Biochemist: How does a nanobody grip strands that mix greasy, aromatic and charged side chains, bordered by loops with exposed backbone? That is the problem posed by this YokE-like PH domain-containing protein from Eubacteriales.

The target sequence: MRGDVEKLLKQDGVHLWQADRNRMEALCGMLAENESVKLVLVGQLNVYYGAVPVPEQINAAVCITDLGILIYGKVWKNEISLRKPWRKLSSFDTSAGKISGVHLALSDAGRKYLFTENYRGRVSEQHKDELEKIKQAYYYTDQE

The starting nanobody: EVQLVESGGGLVQAGGSLRLSCVASGIDLEDSLTAWYRQPPGNERDWVATILSEITLYADSVKGRFTVSRDNAKNTLYLQMNSLEPEDTATYYCWDNFRKIWGQGTLVTVSS

Here is the predicted structure of the unmutated complex.
Amino acid sequence: MRGDVEKLLKQDGVHLWQADRNRMEALCGMLAENESVKLVLVGQLNVYYGAVPVPEQINAAVCITDLGILIYGKVWKNEISLRKPWRKLSSFDTSAGKISGVHLALSDAGRKYLFTENYRGRVSEQHKDELEKIKQAYYYTDQE
Amino acid sequence: EVQLVESGGGLVQAGGSLRLSCVASGIDLEDSLTAWYRQPPGNERDWVATILSEITLYADSVKGRFTVSRDNAKNTLYLQMNSLEPEDTATYYCWDNFRKIWGQGTLVTVSS
């Protein structure tokens, strides 16, 4: 586990089960050496692409950095790995539920990705605020 | 008991408009991930649109023509369909991801 990611998890008071730890380690393997991690999330992923049977949600981890967004999901033998630089995002929508954590939505290659964070009380409220700062710093700046 | 009941389907001419409704009971749609799917005759069920909180997502084939929305006071999900084409002909289904349930479906037929 990369030290900056481990520090963020400790600050959030997140104790990862082994499967979620494995997903976060896979994300760490995709990070560039000088890439600065700003937020890490654990939750569920839905992927939409037309003729798809109703999917079960896929357990996933998200890493948001100064360079972009990384998503890694794995359920059994099915694996989803996504890395999107900020300048390549055509859409990036966020929200939060009354009883759920933050929600992220983005598009890639004709697919729509919807991530729902596992709720963790005050930490999830802090993640909502941090996401808005990240959007102002990296997403809206690149859309100009 | 959780139920989703679709309505508003029917026969419409190409270029026309139609609004579908999905009335929910036993769950609060405001706090749920809900979607519209459609099944063309003889084909598999296709994703159309999803709504979660303030987030809406659309299949590329319907983007700009269809709008998903929710009325929390009526606990009802809507699909406004404009500029309808014959390939939009399908049975339309409401789906709730929280409870893993489907509605019964409502048939939309778009004629030339």
């Amino acid at each position: 586990m990369r030290g900056d990611v481990e520090k963020l998890l400790k600050q959030d008071g997140v104790h990862l089960w082994q499967a979620d730890r494995n997903r976060m380690e896979a994300l760490c393997g995709m990070l560039a050496e000088n890439e600065s991690v700003k937020l890490v999330l654990v939750g569920q992923l839905n992927v939409y692409y037309g003729a798809v049977p109703v999917p079960e949600q896929i357990n996933a981890a998200v890493c948001i950095t100064d360079l972009g967004i990384l998503i890694y999901g794995k359920v059994w033998k099915n694996e989803i790995s996504l890395r999107k630089p900020w300048r390549k995002l055509s859409s990036f929508d966020t929200s939060a539920g009354k009883i759920s954590g933050v929600h992220l939505a983005l598009s890639d290659a004709g697919r729509k990705y919807l991530f729902t964070e596992n709720y963790r009380g005050r930490v999830s409220e802090q993640h909502k605020d941090e996401l808005e700062k990240i959007k102002q710093a990296y997403y809206y700046t690149d859309q100009e | 008991e959780v139920q989703l009941v679709e309505s508003g389907g029917g026969l419409v001419q190409a270029g026309g408009s139609l609004r579908l409704s999905c009335v929910a009971s036993g769950i609060d749609l405001e706090d749920s991930l809900t979607a519209w799917y459609r099944q063309p005759p003889g084909n598999e069920r296709d994703w159309v649109a999803t709504i979660l909180s303030e987030i809406t997502l659309y299949a590329d084939s319907v983007k700009g023509r269809f709008t998903v929305s929710r009325d929390n006071a009526k606990n009802t999900l809507y699909l406004q369909m404009n500029s309808l084409e014959p390939e939009d002909t399908a049975t339309y289904y409401c789906w709730d991801n929280f409870r893993k349930i489907w509605g019964q479906g409502t048939l939309v037929t778009v004629s030339s």

Structural biologist: It has to cover the nonpolar patches while giving buried polar groups a partner. All structures and binding effects here are model predictions, not experimental findings. Numbering is sequential along each chain, not an antibody scheme, and every replacement is in the binder.

Biochemist: Characterise the effect of p.Leu33Met/p.Ile55Lys/p.Leu57Glu.

Structural biologist: Very unfavourable: predicted binding suffers greatly, and no reliable complex emerges. Originally, Leu33 in CDR1 and Ile55 and Leu57 in CDR2 all meet target Leu114. Introducing charges into that greasy cluster is plausibly costly, though no single replacement can be blamed.

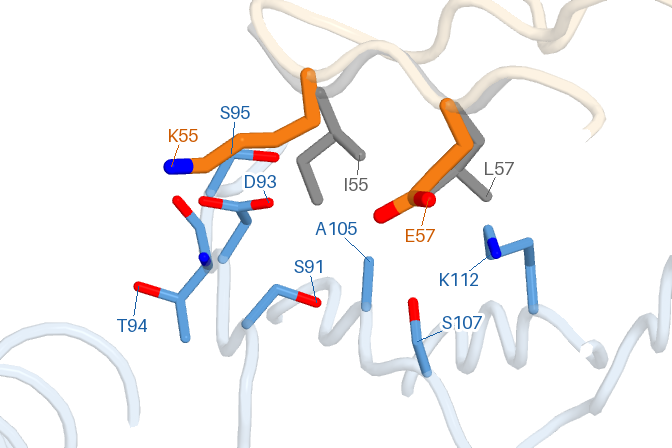
p.Ile55Lys/p.Leu57Glu overlaid on the earlier pose near target Asp93, Ala105 and Lys112, with old side chains gray, new ones orange and target residues blue. The close-ups each come from a single predicted structure, whose polar contacts are dashed; the text follows the consensus of the predictions, so the two can differ.

Biochemist: Does p.Ser53Asn leave binding intact?

Structural biologist: Yes, essentially untouched in the prediction. Ser53 in CDR2 only grazes target Ser95, Ala96 and His103, whereas asparagine hydrogen-bonds to His103. The bond may merely repay the cost of shedding water. The starting design remains the incumbent, our best so far.

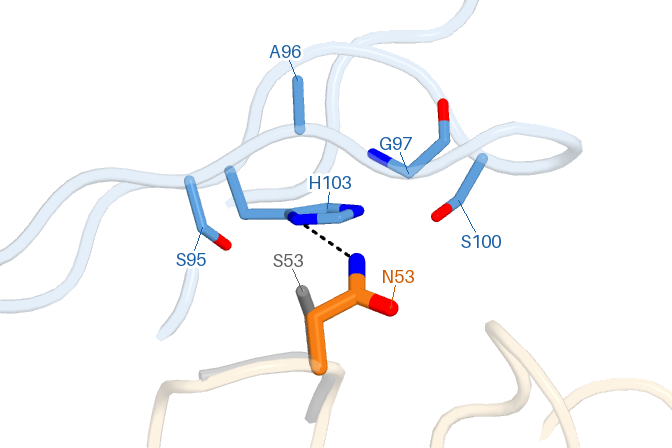
p.Ser53Asn beside target Ser95, Ala96 and His103.

Biochemist: What would you expect from p.Asp31Glu?

Structural biologist: Stronger binding, probably. Asp31 in CDR1 hardly reaches target Lys98. Glutamate lies against Lys98 and Ile99 and hydrogen-bonds to their backbone, so the extra methylene apparently supplies the reach. This becomes the incumbent.

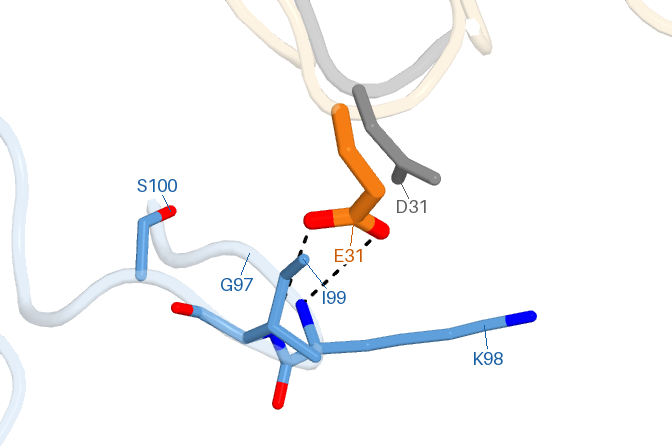
p.Asp31Glu at the target loop from Gly97 to Ser100.

Biochemist: Is p.Leu52Ser a downgrade from the incumbent?

Structural biologist: Yes, a large predicted downgrade. Leu52 in CDR2 rests against target His103 and Leu114; with serine, the model cannot place the binder confidently. A small hydroxyl side chain presumably leaves that surface poorly covered.

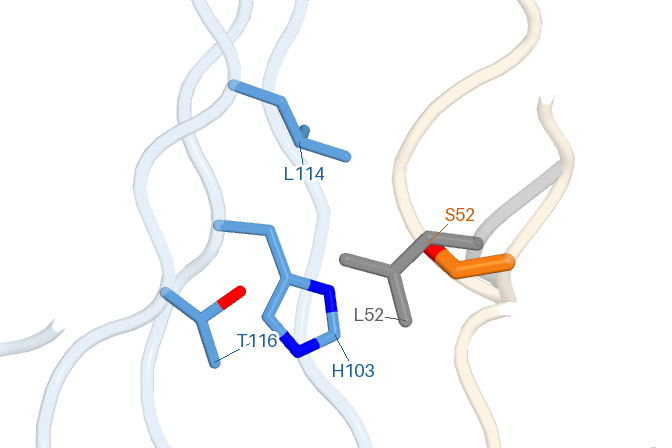
p.Leu52Ser overlaid on the earlier pose near target His103, Leu114 and Thr116.

Biochemist: Characterise p.Leu33Ile/p.Glu54Gly/p.Asn97Gln.

Structural biologist: Favourable: predicted binding improves, and all three are carried forward. Ile33 keeps the contact with target Leu114, while Gly54 in CDR2 gives up a marginal one with Ser95. In CDR3, the longer Gln97 retains the hydrogen bond to target Asn46 and also reaches Gln57. Binder Tyr37 and Trp102 leave target Val54, and binder Lys100 loses its bond to Gln57. This variant alone cannot apportion the credit.

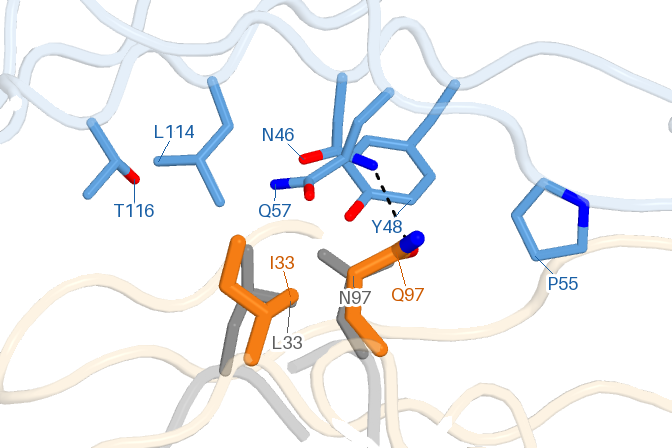
p.Leu33Ile/p.Asn97Gln with target Asn46, Gln57 and Leu114.

Biochemist: Does p.Thr56Ile leave binding intact?

Structural biologist: No, it severely impairs predicted binding. Neither side chain at this CDR2 position makes lasting contact with the target, yet binder Gln97 loses its bond to target Asn46. The effect seems indirect, and local contacts don't explain it.

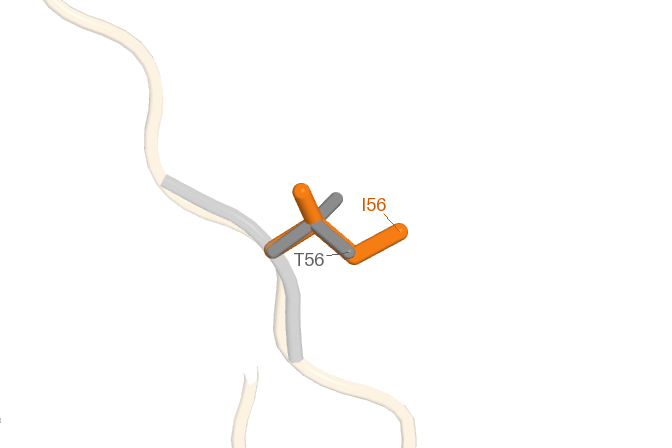
p.Thr56Ile, with no target residue close enough to draw.

Biochemist: What would you expect from p.Leu52Pro/p.Ile55Val/p.Leu57Arg?

Structural biologist: Much weaker binding, likely, with no dependable binding mode. In the incumbent, Leu52 covers target His103 and Leu114, Ile55 spans the strands around Ser95 and Ala105, and Leu57 meets Tyr48 and Lys112. Proline constrains the backbone, valine shortens the reach, and arginine brings positive charge near a lysine. Any could contribute.

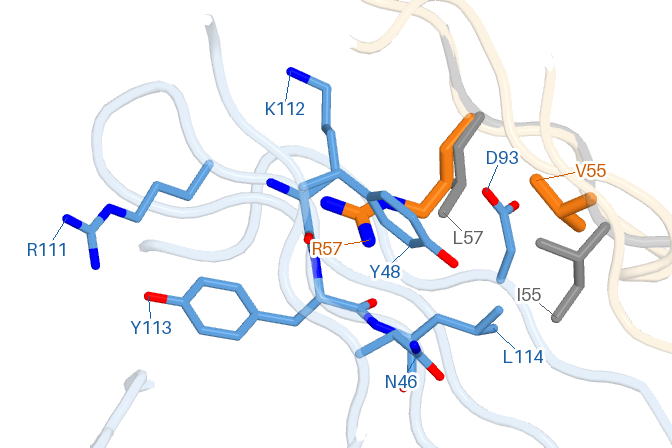
p.Ile55Val/p.Leu57Arg overlaid on the earlier pose near target Tyr48, Asp93, Lys112 and Leu114.

Biochemist: Should p.Glu31Met/p.Ser53Trp/p.Gln97Met be considered a downgrade?

Structural biologist: Yes, a steep one in the prediction, which settles on no convincing arrangement. Methionine cannot reproduce the hydrogen bonds from Glu31 to the target Lys98 backbone or from Gln97 to target Asn46. Tryptophan may also crowd the spot where Ser53 skims target Ser95 and His103. These causes remain entangled.

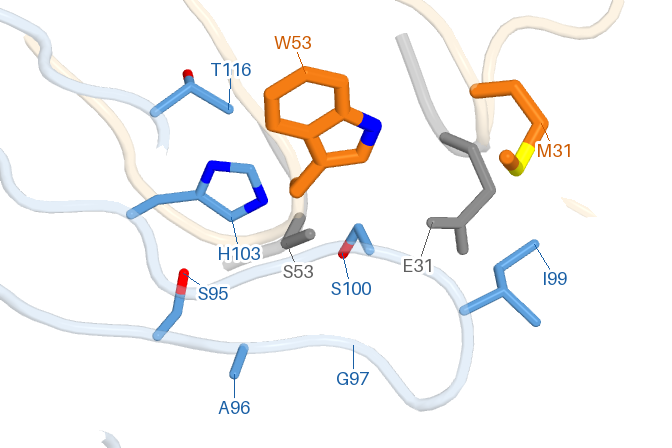
p.Glu31Met/p.Ser53Trp near target Ser95, Gly97, Ile99 and His103.

Biochemist: Characterise p.Leu52Asp/p.Ser53Arg/p.Gly54Val.

Structural biologist: Strongly unfavourable: predicted binding suffers despite new contacts. Asp52 keeps leucine's neighbours and hydrogen-bonds to target His103. Arg53 bonds to target Ser95 and the Ala96 backbone, and Val54 meets the Asp93 strand, which glycine left alone. But the binder shifts: its Ile55 loses target Asp93 and Thr94, and its framework Trp47 loses Lys112. That displacement, or a carboxylate beside Leu114, may outweigh the gains.

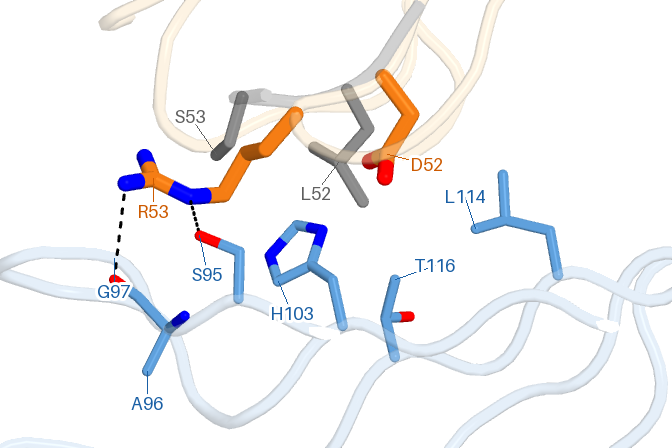
p.Leu52Asp/p.Ser53Arg with target Ser95, Ala96, His103 and Leu114.

Biochemist: Does p.Thr50Trp leave binding intact?

Structural biologist: No, predicted binding is badly impaired, and the binder's placement becomes uncertain. Thr50 in CDR2 sits against target Tyr48, where there is probably no room for an indole ring.

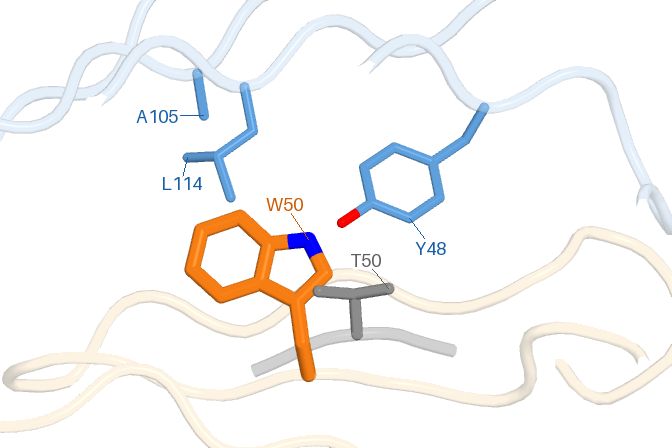
p.Thr50Trp near target Tyr48, Ala105 and Leu114.

Biochemist: What would you expect from p.Glu31Asp/p.Ile33Leu/p.Leu52Asn?

Structural biologist: Far weaker binding, probably. Asp31 still touches target Ile99 but loses the Lys98 backbone bond, and Leu33 stays on Leu114. Asn52 hydrogen-bonds to target His103 but abandons Leu114. Binder Ser53 also bonds to His103, so the added polar contacts seemingly fail to compensate for the combined losses.

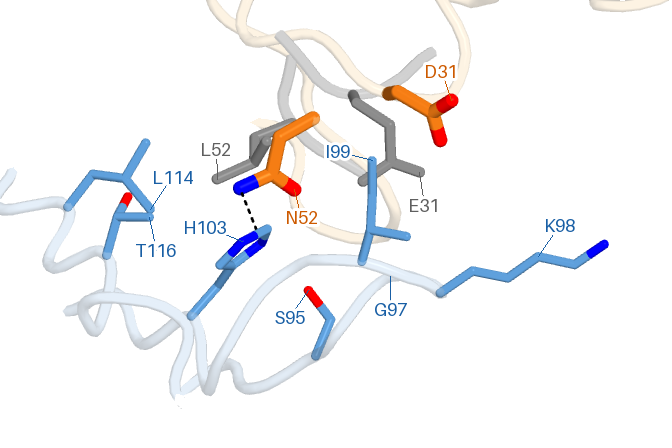
p.Glu31Asp/p.Leu52Asn with target Lys98, Ile99, His103 and Leu114.

Biochemist: Is p.Ile33Leu alone a downgrade?

Structural biologist: Yes, a plain predicted downgrade. Both isomers touch target Leu114, but with leucine the bond from binder Gln97 to target Asn46 disappears. Isoleucine therefore earns its place in this background, perhaps because its β-branch positions neighbouring side chains better.

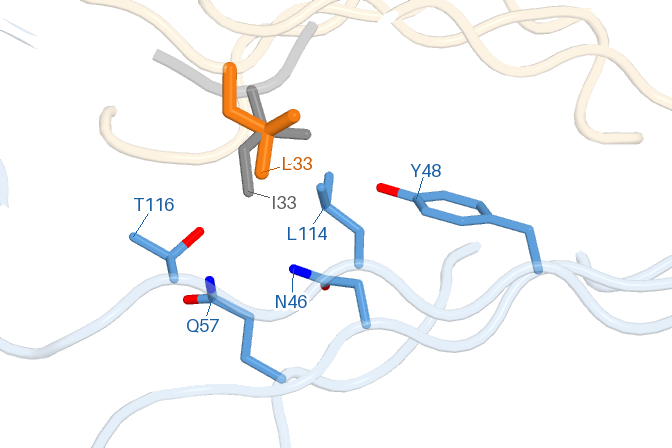
p.Ile33Leu with target Asn46, Tyr48 and Leu114.

Biochemist: Characterise p.Glu31Pro/p.Ile33Val/p.Leu52Val.

Structural biologist: Neutral: predicted binding is about the same, so the incumbent stays. Pro31 keeps target Ile99 without the Lys98 backbone bond, and the valines preserve the contacts with Leu114 and His103. Binder Thr50 gains a hydrogen bond to target Tyr48, while binder Ile55 slips off Leu114. Smaller hydrophobic residues seem tolerable here, though gains could be masking losses.

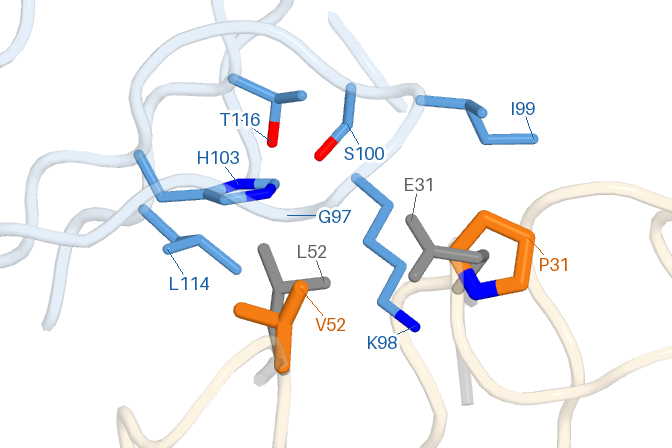
p.Glu31Pro/p.Leu52Val with target Lys98, Ile99, His103 and Leu114.

Biochemist: Does p.Asp28Thr leave binding intact?

Structural biologist: Yes, and it improves predicted binding, giving a new incumbent. Neither residue at this CDR1 position stays in touch with the target, so contacts offer no explanation. An effect on loop shape or overall charge is only a guess.

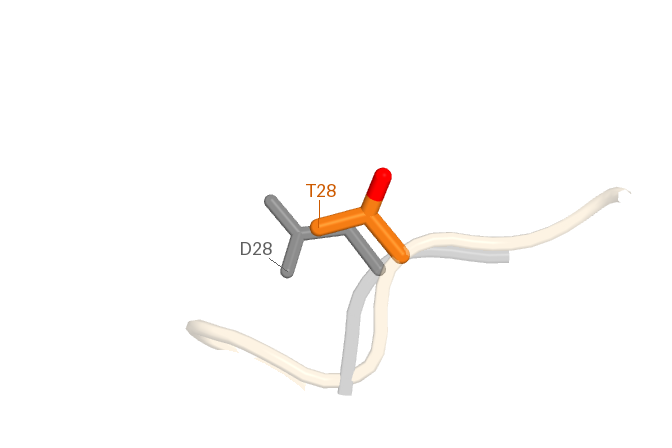
p.Asp28Thr, with no target residue within drawing range.

Biochemist: What would you expect from p.Ile55Val by itself?

Structural biologist: Much weaker binding, likely. Valine keeps target Thr94, Ser95 and Ala105 but loses Asp93, His103, Leu104 and Leu114. Binder Leu57 picks up Leu114, while binder Gln97 leaves target Gln57. Isoleucine's extra carbon appears necessary to span these strands.

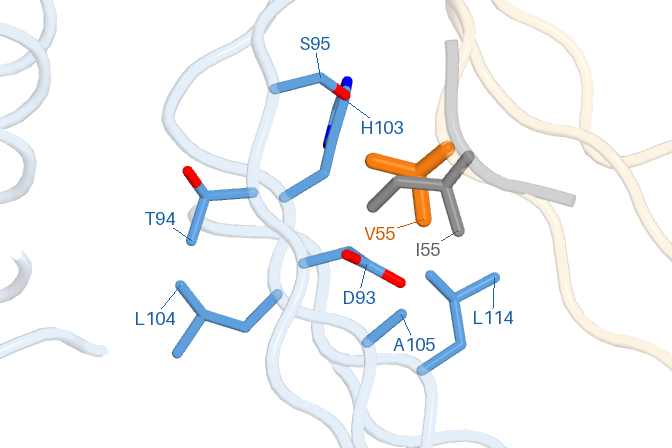
p.Ile55Val with target Asp93 to Ser95, His103 to Ala105, and Leu114.

Biochemist: Is p.Leu52Pro alone a downgrade?

Structural biologist: Yes, a major one by prediction. Proline still touches target His103 and Leu114, but binder Ile55 loses Leu114, and binder Glu31 loses target Gly97 and the Lys98 backbone bond. Since valine was tolerated in combination, I suspect backbone distortion more than size.

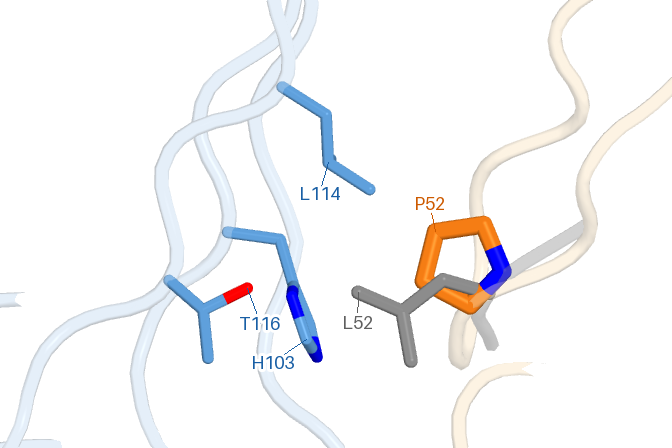
p.Leu52Pro with target His103, Leu114 and Thr116.

Biochemist: Characterise p.Tyr58Phe.

Structural biologist: Very unfavourable: predicted binding drops sharply. Either ring at this CDR2 position only brushes target Lys112, yet binder Gln97 again loses its bond to target Asn46. The hydroxyl may support the binder's own structure; its target contacts don't account for the drop.

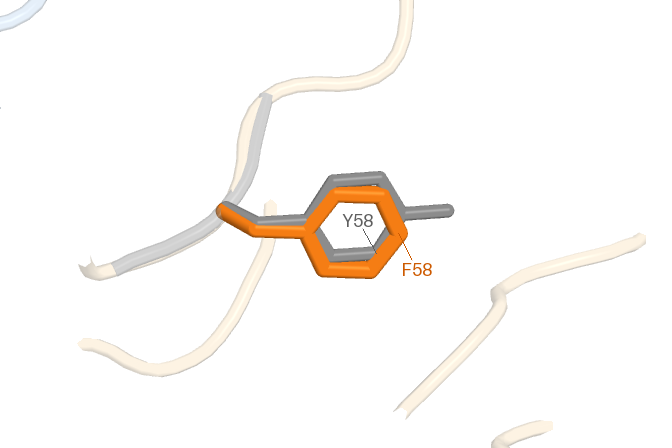
p.Tyr58Phe, with no target residue near enough to show.

Biochemist: Which design comes out best overall?

Structural biologist: The one carrying p.Asp28Thr/p.Asp31Glu/p.Leu33Ile/p.Glu54Gly/p.Asn97Gln. It is predicted to bind far better than the start, with a confidently modelled interface.

Its sequence: EVQLVESGGGLVQAGGSLRLSCVASGITLEESITAWYRQPPGNERDWVATILSGITLYADSVKGRFTVSRDNAKNTLYLQMNSLEPEDTATYYCWDQFRKIWGQGTLVTVSS

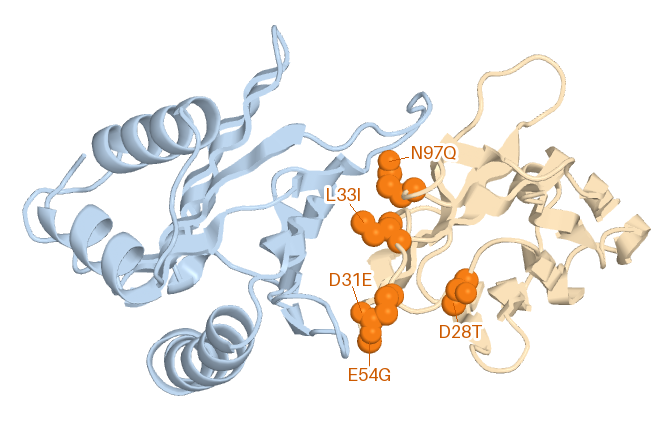
The whole final complex, with the target pale blue, the binder pale orange and side chains that differ from the start as orange spheres.

Biochemist: So what does this target want from a binder?

Structural biologist: The predictions favor a closely fitted aliphatic cluster around target Leu114 and His103: isoleucine at binder positions 33 and 55, and leucine at 52, where valine may also serve. Beside it, binder Trp47, Thr50 and Leu57 cover target Tyr48, and framework Asp60 forms a salt bridge with target Lys112, though Trp47 and Asp60 were never varied.

At the edges, they favor polar side chains with reach: Glu31 for the target's Lys98 backbone and, less certainly, Gln97 for its Asn46 and Gln57. Binder Thr28, Thr56 and Tyr58 are preferred despite little or no direct contact.

They argue against bulk at binder position 50, shortening Ile55, serine or proline at 52, and probably charges within the cluster. Extra hydrogen bonds to target His103 bring no predicted gain in any variant that makes them, so preserve the hydrophobic fit first.